Biochemist: The target is a resolvase/invertase-type recombinase catalytic domain-containing protein from Rhodobacterales. The site mixes aromatic and aliphatic side chains with acidic ones, so how does a binder cover the greasy parts without stranding those charges?

The target sequence is: MSIIWGYILEAPGRPPLAKQREVMRALGVDMSEFGTCWHDKITKGSTRPRSQLTGRNDLLLAVMEGDKVVIAAPLCLGLSERDAAWLLAELAERKVEVTVNGDLDTIKPGDDHSDMLRRVASAHNVHHVRVAKAKARAKSK

The starting minibinder, 64 residues long, is: SRKEEYKELIREVFEEELEKTSDPEEKRLLIAMYIKILRKVEEGDFDFDEVLELIMRALRAYRR

A model of the two together, with the target as the first chain:
Amino acid sequence: MSIIWGYILEAPGRPPLAKQREVMRALGVDMSEFGTCWHDKITKGSTRPRSQLTGRNDLLLAVMEGDKVVIAAPLCLGLSERDAAWLLAELAERKVEVTVNGDLDTIKPGDDHSDMLRRVASAHNVHHVRVAKAKARAKSK
Amino acid sequence: SRKEEYKELIREVFEEELEKTSDPEEKRLLIAMYIKILRKVEEGDFDFDEVLELIMRALRAYRR
Repeated sequence: MSIIWGYILEAPGRPPLAKQREVMRALGVDMSEFGTCWHDKITKGSTRPRSQLTGRNDLLLAVMEGDKVVIAAPLCLGLSERDAAWLLAELAERKVEVTVNGDLDTIKPGDDHSDMLRRVASAHNVHHVRVAKAKARAKSK
Repeated sequence: SRKEEYKELIREVFEEELEKTSDPEEKRLLIAMYIKILRKVEEGDFDFDEVLELIMRALRAYRR
């Protein structure tokens, strides 16, 4: 009686939509119009991810104990390290298995999150460095 | 408001479908479909005929 849910986050630094959809299909998410995949797209900066990511909020309303959630990459968990850690905590509270396919890692209910949290922190740090370098390059031109 | 009227219609339709559904997994999928439709109507600019088409398309997908 478990359902496999997907969550797609389109935002700067995250994999392209086509790549995230590819991951979802490969891991058994129903990608049809009324399937089990939720989706957010952020084109402007957001300071309130927990109210702005409505697709993620809808995912959290839909999941139940024993379900699985598929996410394409650590950066797709949220808009910041803190935001991503919050989502992982919410899914853990709901006793939902989480697979982050960029690493092919699955976090089962009760598992320690420290490895995934380190990967999330690393991904956000790399992203922030890339953004800073791009800004510096734009200014020097 | 127009959107509130559409949401009420959607709720009535899906409550009826939920009453017909005995399988717990099918109920959960139907509820997920309901959430998706409410979101589309809230974020879009649908007229009545478009809402009916959306509902009918969803129910056809569910019943398959």

Structural biologist: Every structure and binding outcome here is a computer prediction, based on a model's assessment of the interface rather than on measurement. Each round modifies the best design so far, called the parent.

Biochemist: What happens with R28S and L29I, in the binder's second helix?

Structural biologist: The pair is expected to reduce affinity sharply, so the parent stays. Binder Arg28 lies against target Ile3 and Met64, hydrogen-bonds to the Ala62 backbone and forms a salt bridge with Asp67. Binder Leu29 also meets target Ile3. Serine is probably too short to replace arginine, but the variant cannot be placed reliably, and neither substitution can be blamed alone.

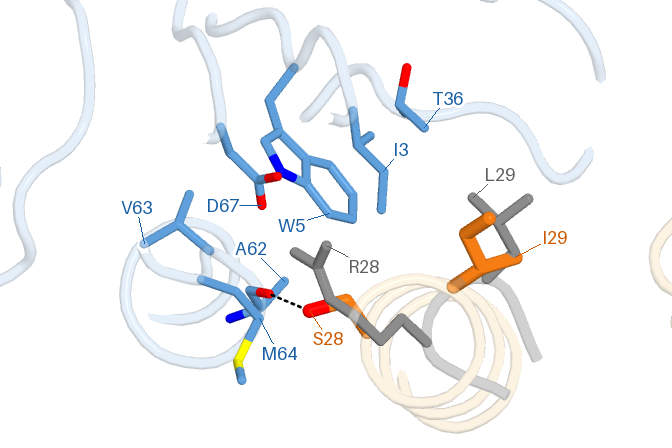
R28S and L29I near target Ile3, Met64 and Asp67, with old side chains gray, new ones orange and target residues blue. These views use one predicted model apiece and draw its polar contacts as dashes; the text counts only contacts that most of the models share.

Biochemist: And L54S with R57G, in the third helix?

Structural biologist: That variant is predicted to bind far more weakly and is dropped. Binder Leu54 and Arg57 both rest against target Phe34, and the arginine pairs with target Glu33. The new arrangement is uncertain, but shrinking both side chains plausibly uncovers the ring and sacrifices the charge pair.

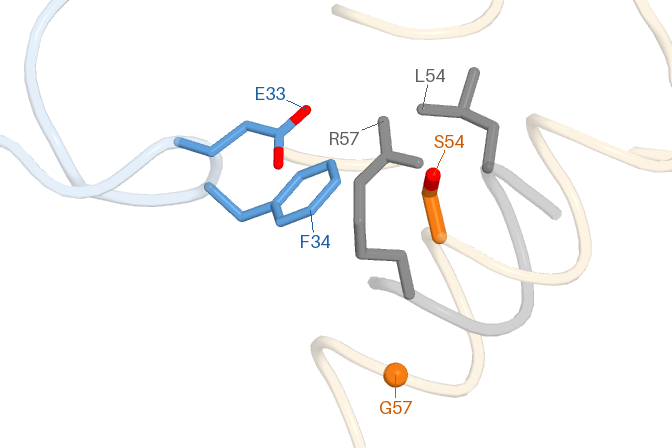
L54S and R57G, overlaid on the parent's pose, beside target Glu33 and Phe34.

Biochemist: What about E25I, in the second helix?

Structural biologist: The modelled interface improves greatly, and this becomes the parent. Binder Glu25 contacts target Ile3, whereas isoleucine reaches both Ile3 and Met1. A branched hydrocarbon probably suits these nonpolar neighbours better than a carboxylate, which is costly to remove from water.

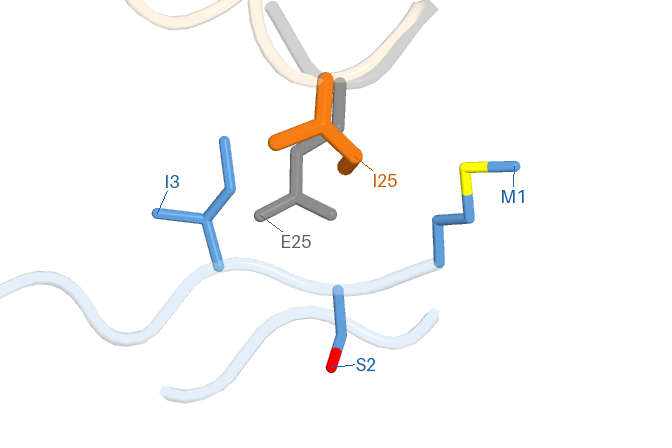
E25I beside target Met1, Ser2 and Ile3.

Biochemist: How does L54F fare?

Structural biologist: It is disfavored by the calculation, so leucine stays. Binder Leu54 sits against target Phe34, but phenylalanine only grazes it. The rigid ring may fit this space less well, despite being hydrophobic too.

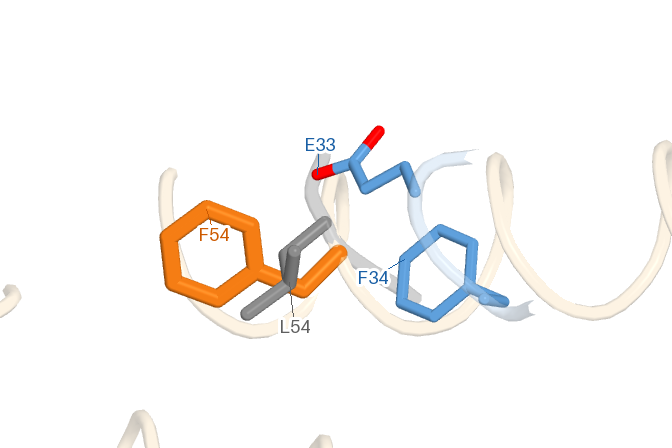
L54F near target Glu33 and Phe34.

Biochemist: And K40R, in the second helix?

Structural biologist: Predicted affinity is about the same, and the parent stands. Binder Lys40 only brushes target Glu33, while arginine forms a salt bridge with it. Competition from water may leave that pairing little net value.

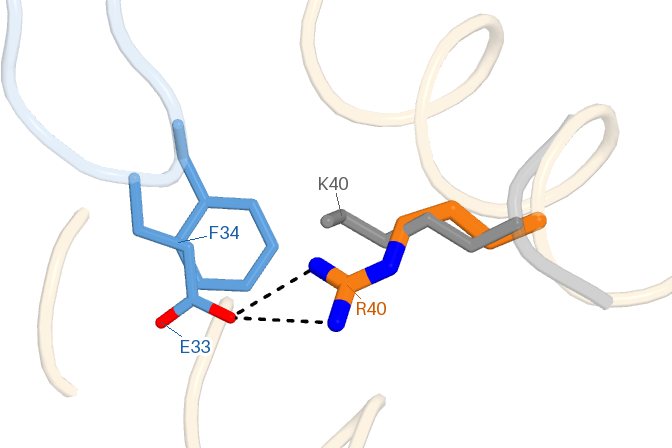
K40R near target Glu33 and Phe34.

Biochemist: What do E12K and Y34E do together?

Structural biologist: They are expected to enhance affinity, and both enter the parent. Binder positions 12, in the first helix, and 34, in the second, make no consistent target contact before or after. The contacts don't explain the gain, and neither substitution can take sole credit.

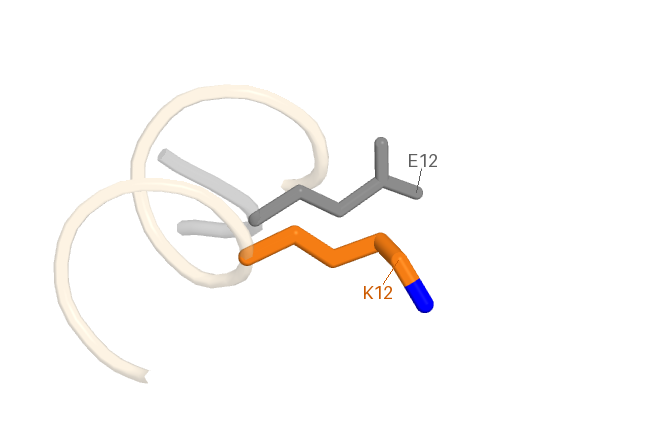
E12K, with no target residue close enough to draw.

Biochemist: What about L52E, in the third helix?

Structural biologist: The modelled interface is essentially unchanged, so the substitution is not kept. Neither leucine nor glutamate engages the target steadily here, which may be why a charge is tolerated.

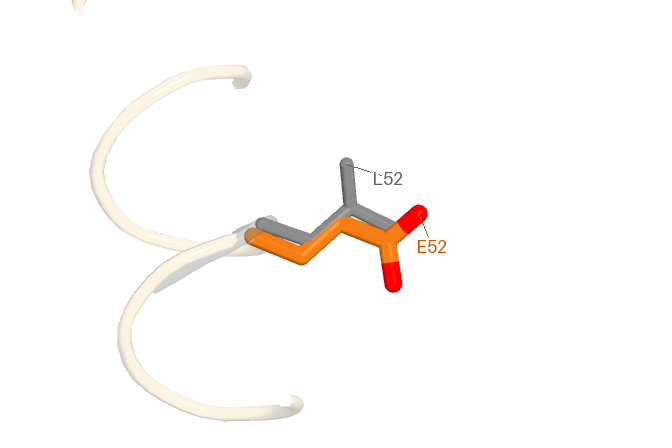
L52E, with no target residue nearby.

Biochemist: And R28K with I35E?

Structural biologist: This is expected to be a much weaker binder and is discarded. Binder Arg28 has its network around target Asp67, while binder Ile35 lies against target Trp38 and Asp58. No dependable placement emerges for the variant. Lysine may fail to reproduce arginine's hydrogen bonds, and glutamate may repel target Asp58, but this round cannot separate those effects.

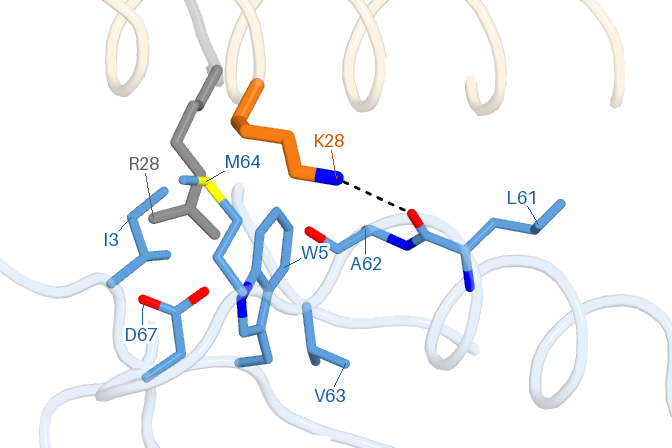
R28K near target Ile3, Ala62, Met64 and Asp67.

Biochemist: Suppose L52E comes with R60A?

Structural biologist: The calculation has no real preference, and the parent remains. Both third-helix positions lack lasting target contacts with either the old or the new side chains.

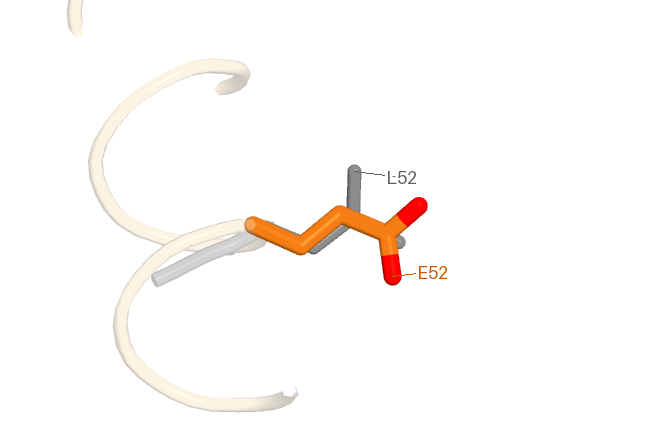
L52E, with no target residue within drawing range.

Biochemist: How about K12R with I31Q?

Structural biologist: Predicted binding holds level, and neither is carried forward. Binder position 12 keeps its positive charge and position 31, in the second helix, turns polar, but neither has a steady target partner in either design.

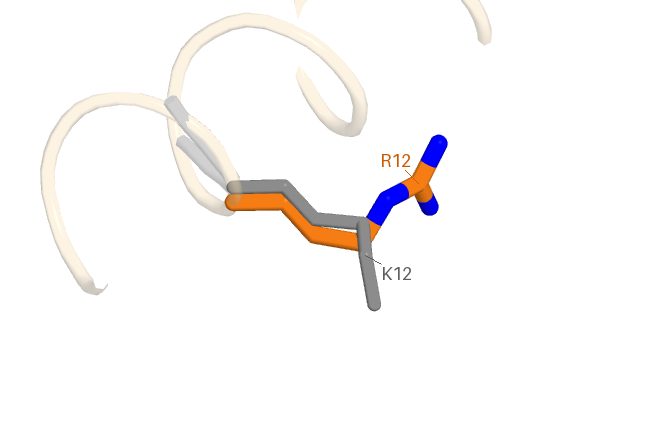
K12R, with no target residue in the vicinity.

Biochemist: What follows from K20A and K40A?

Structural biologist: The modelled interface deteriorates, so both lysines stay. In this parent, neither binder Lys20, in the first helix, nor Lys40 contacts the target consistently, and nor do the alanines. Losing positive charge might matter against an acidic site, but the contacts offer no explanation.

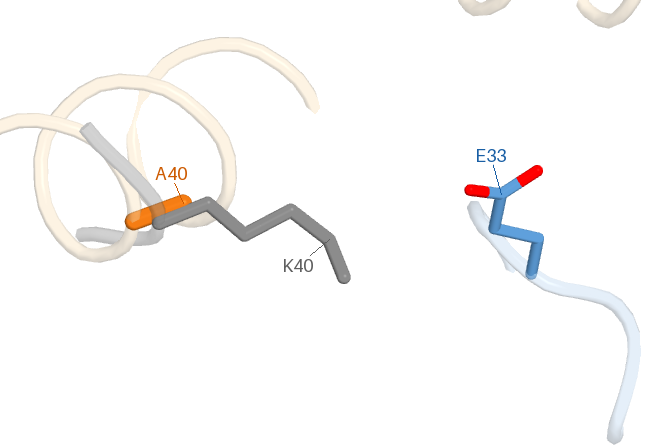
K40A near target Glu33.

Biochemist: And I25E, restoring the starting residue?

Structural biologist: It is predicted to bind more weakly, so isoleucine is retained. Binder Ile25 touches target Met1 and Ile3, while glutamate keeps only Met1. This again suggests that the patch prefers a nonpolar partner.

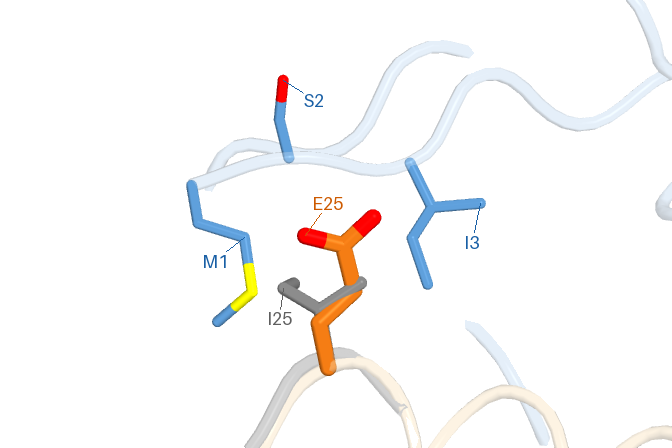
I25E beside target Met1, Ser2 and Ile3.

Biochemist: What does I37L do, in the second helix?

Structural biologist: Expected affinity hardly moves, and the parent is kept. Both isomers lie against target Phe34, so similar hydrocarbon bulk seems sufficient with either branching pattern.

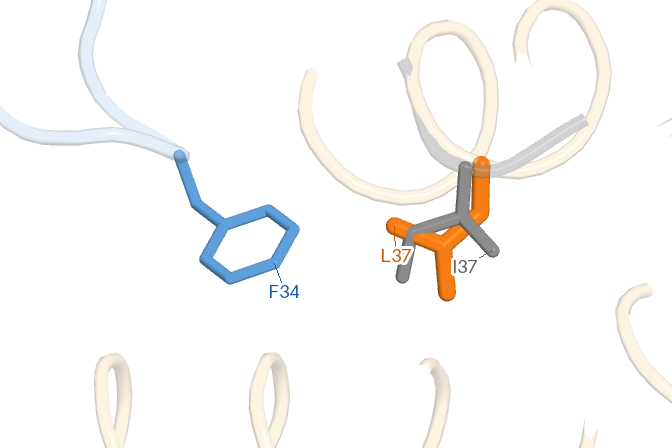
I37L beside target Phe34.

Biochemist: And A61S, in the third helix?

Structural biologist: It is neither favored nor disfavored by the calculation, so alanine stays. Either side chain only skims target Phe34, probably too lightly for an added hydroxyl to matter.

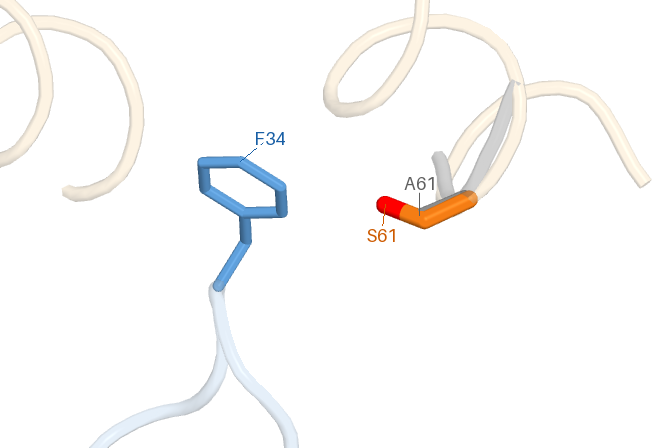
A61S near target Phe34.

Biochemist: What about K40A alone?

Structural biologist: It is predicted to bind about as tightly as the parent, which stays. Neither side chain holds a steady target contact. The earlier paired loss therefore seems to come from K20A, or from removing both binder lysines together.

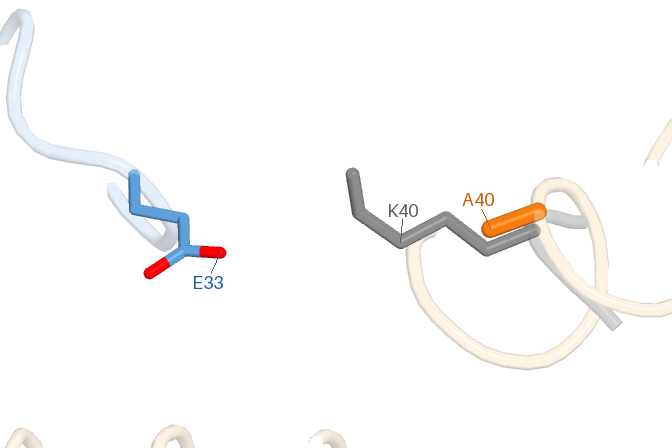
K40A with target Glu33.

Biochemist: How does R28F turn out?

Structural biologist: It is strongly disfavored by the calculation and is not adopted. The variant has no reliable bound arrangement. Phenylalanine could offer nonpolar surface to target Ile3 and Met64, but cannot supply arginine's hydrogen bond to Ala62 or salt bridge to Asp67. This isolates binder position 28 as important, probably through those polar interactions and arginine's flexible reach.

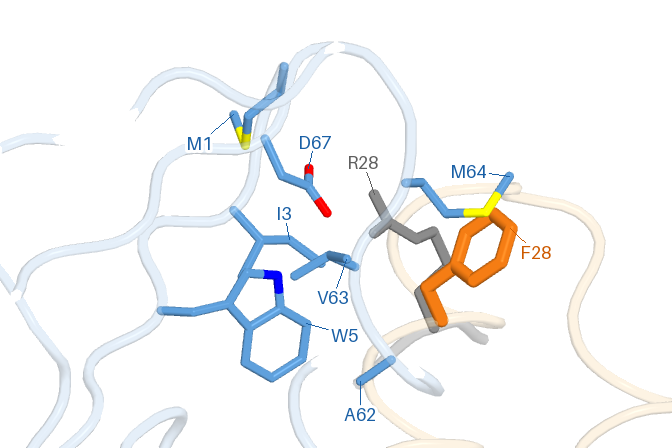
R28F near target Ile3, Ala62, Met64 and Asp67.

Biochemist: Which design comes out best overall?

Structural biologist: The one carrying E25I, E12K and Y34E, which is expected to be a much stronger binder than the start and has a confidently predicted interface.

Its sequence is: SRKEEYKELIRKVFEEELEKTSDPIEKRLLIAMEIKILRKVEEGDFDFDEVLELIMRALRAYRR

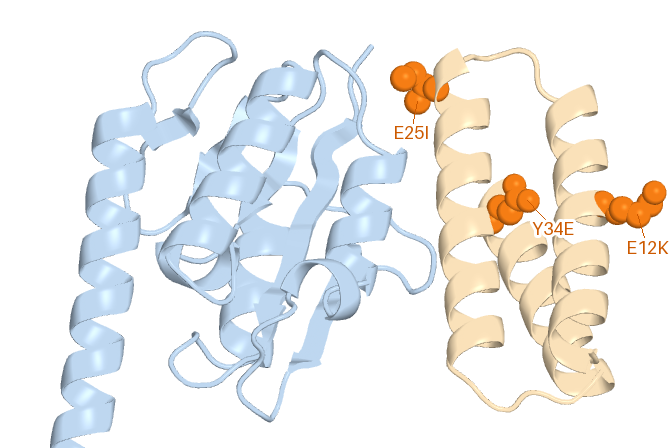
The whole final complex, with the target pale blue, the binder pale orange and side chains that differ from the start as orange spheres.

Biochemist: So what does this target want from a binder?

Structural biologist: Along the binder's second helix, the predictions favor nonpolar isoleucine at 25, against target Met1 and Ile3, and arginine at 28, reaching target Ala62 and Asp67. Binder Ile35 covers target Trp38, though it is only ever changed in a pair. Binder Lys36 bonds to the target backbone, Arg39 to target Asp58 and Glu43 to target Thr54, but no round probes them.

Around target Phe34, the predictions favor aliphatic side chains: leucine at binder position 54, and isoleucine or leucine at 37. Binder Arg57 adds cover there and pairs with target Glu33. Away from the interface, binder Lys12 and Glu34 are favored together, for unclear reasons.

The calculation disfavors glutamate at binder position 25 and phenylalanine at 28 or 54, along with both pairs that replace Arg28, shrinking 54 and 57 together, and removing Lys20 and Lys40 together. An extra salt bridge from position 40 brings no predicted gain.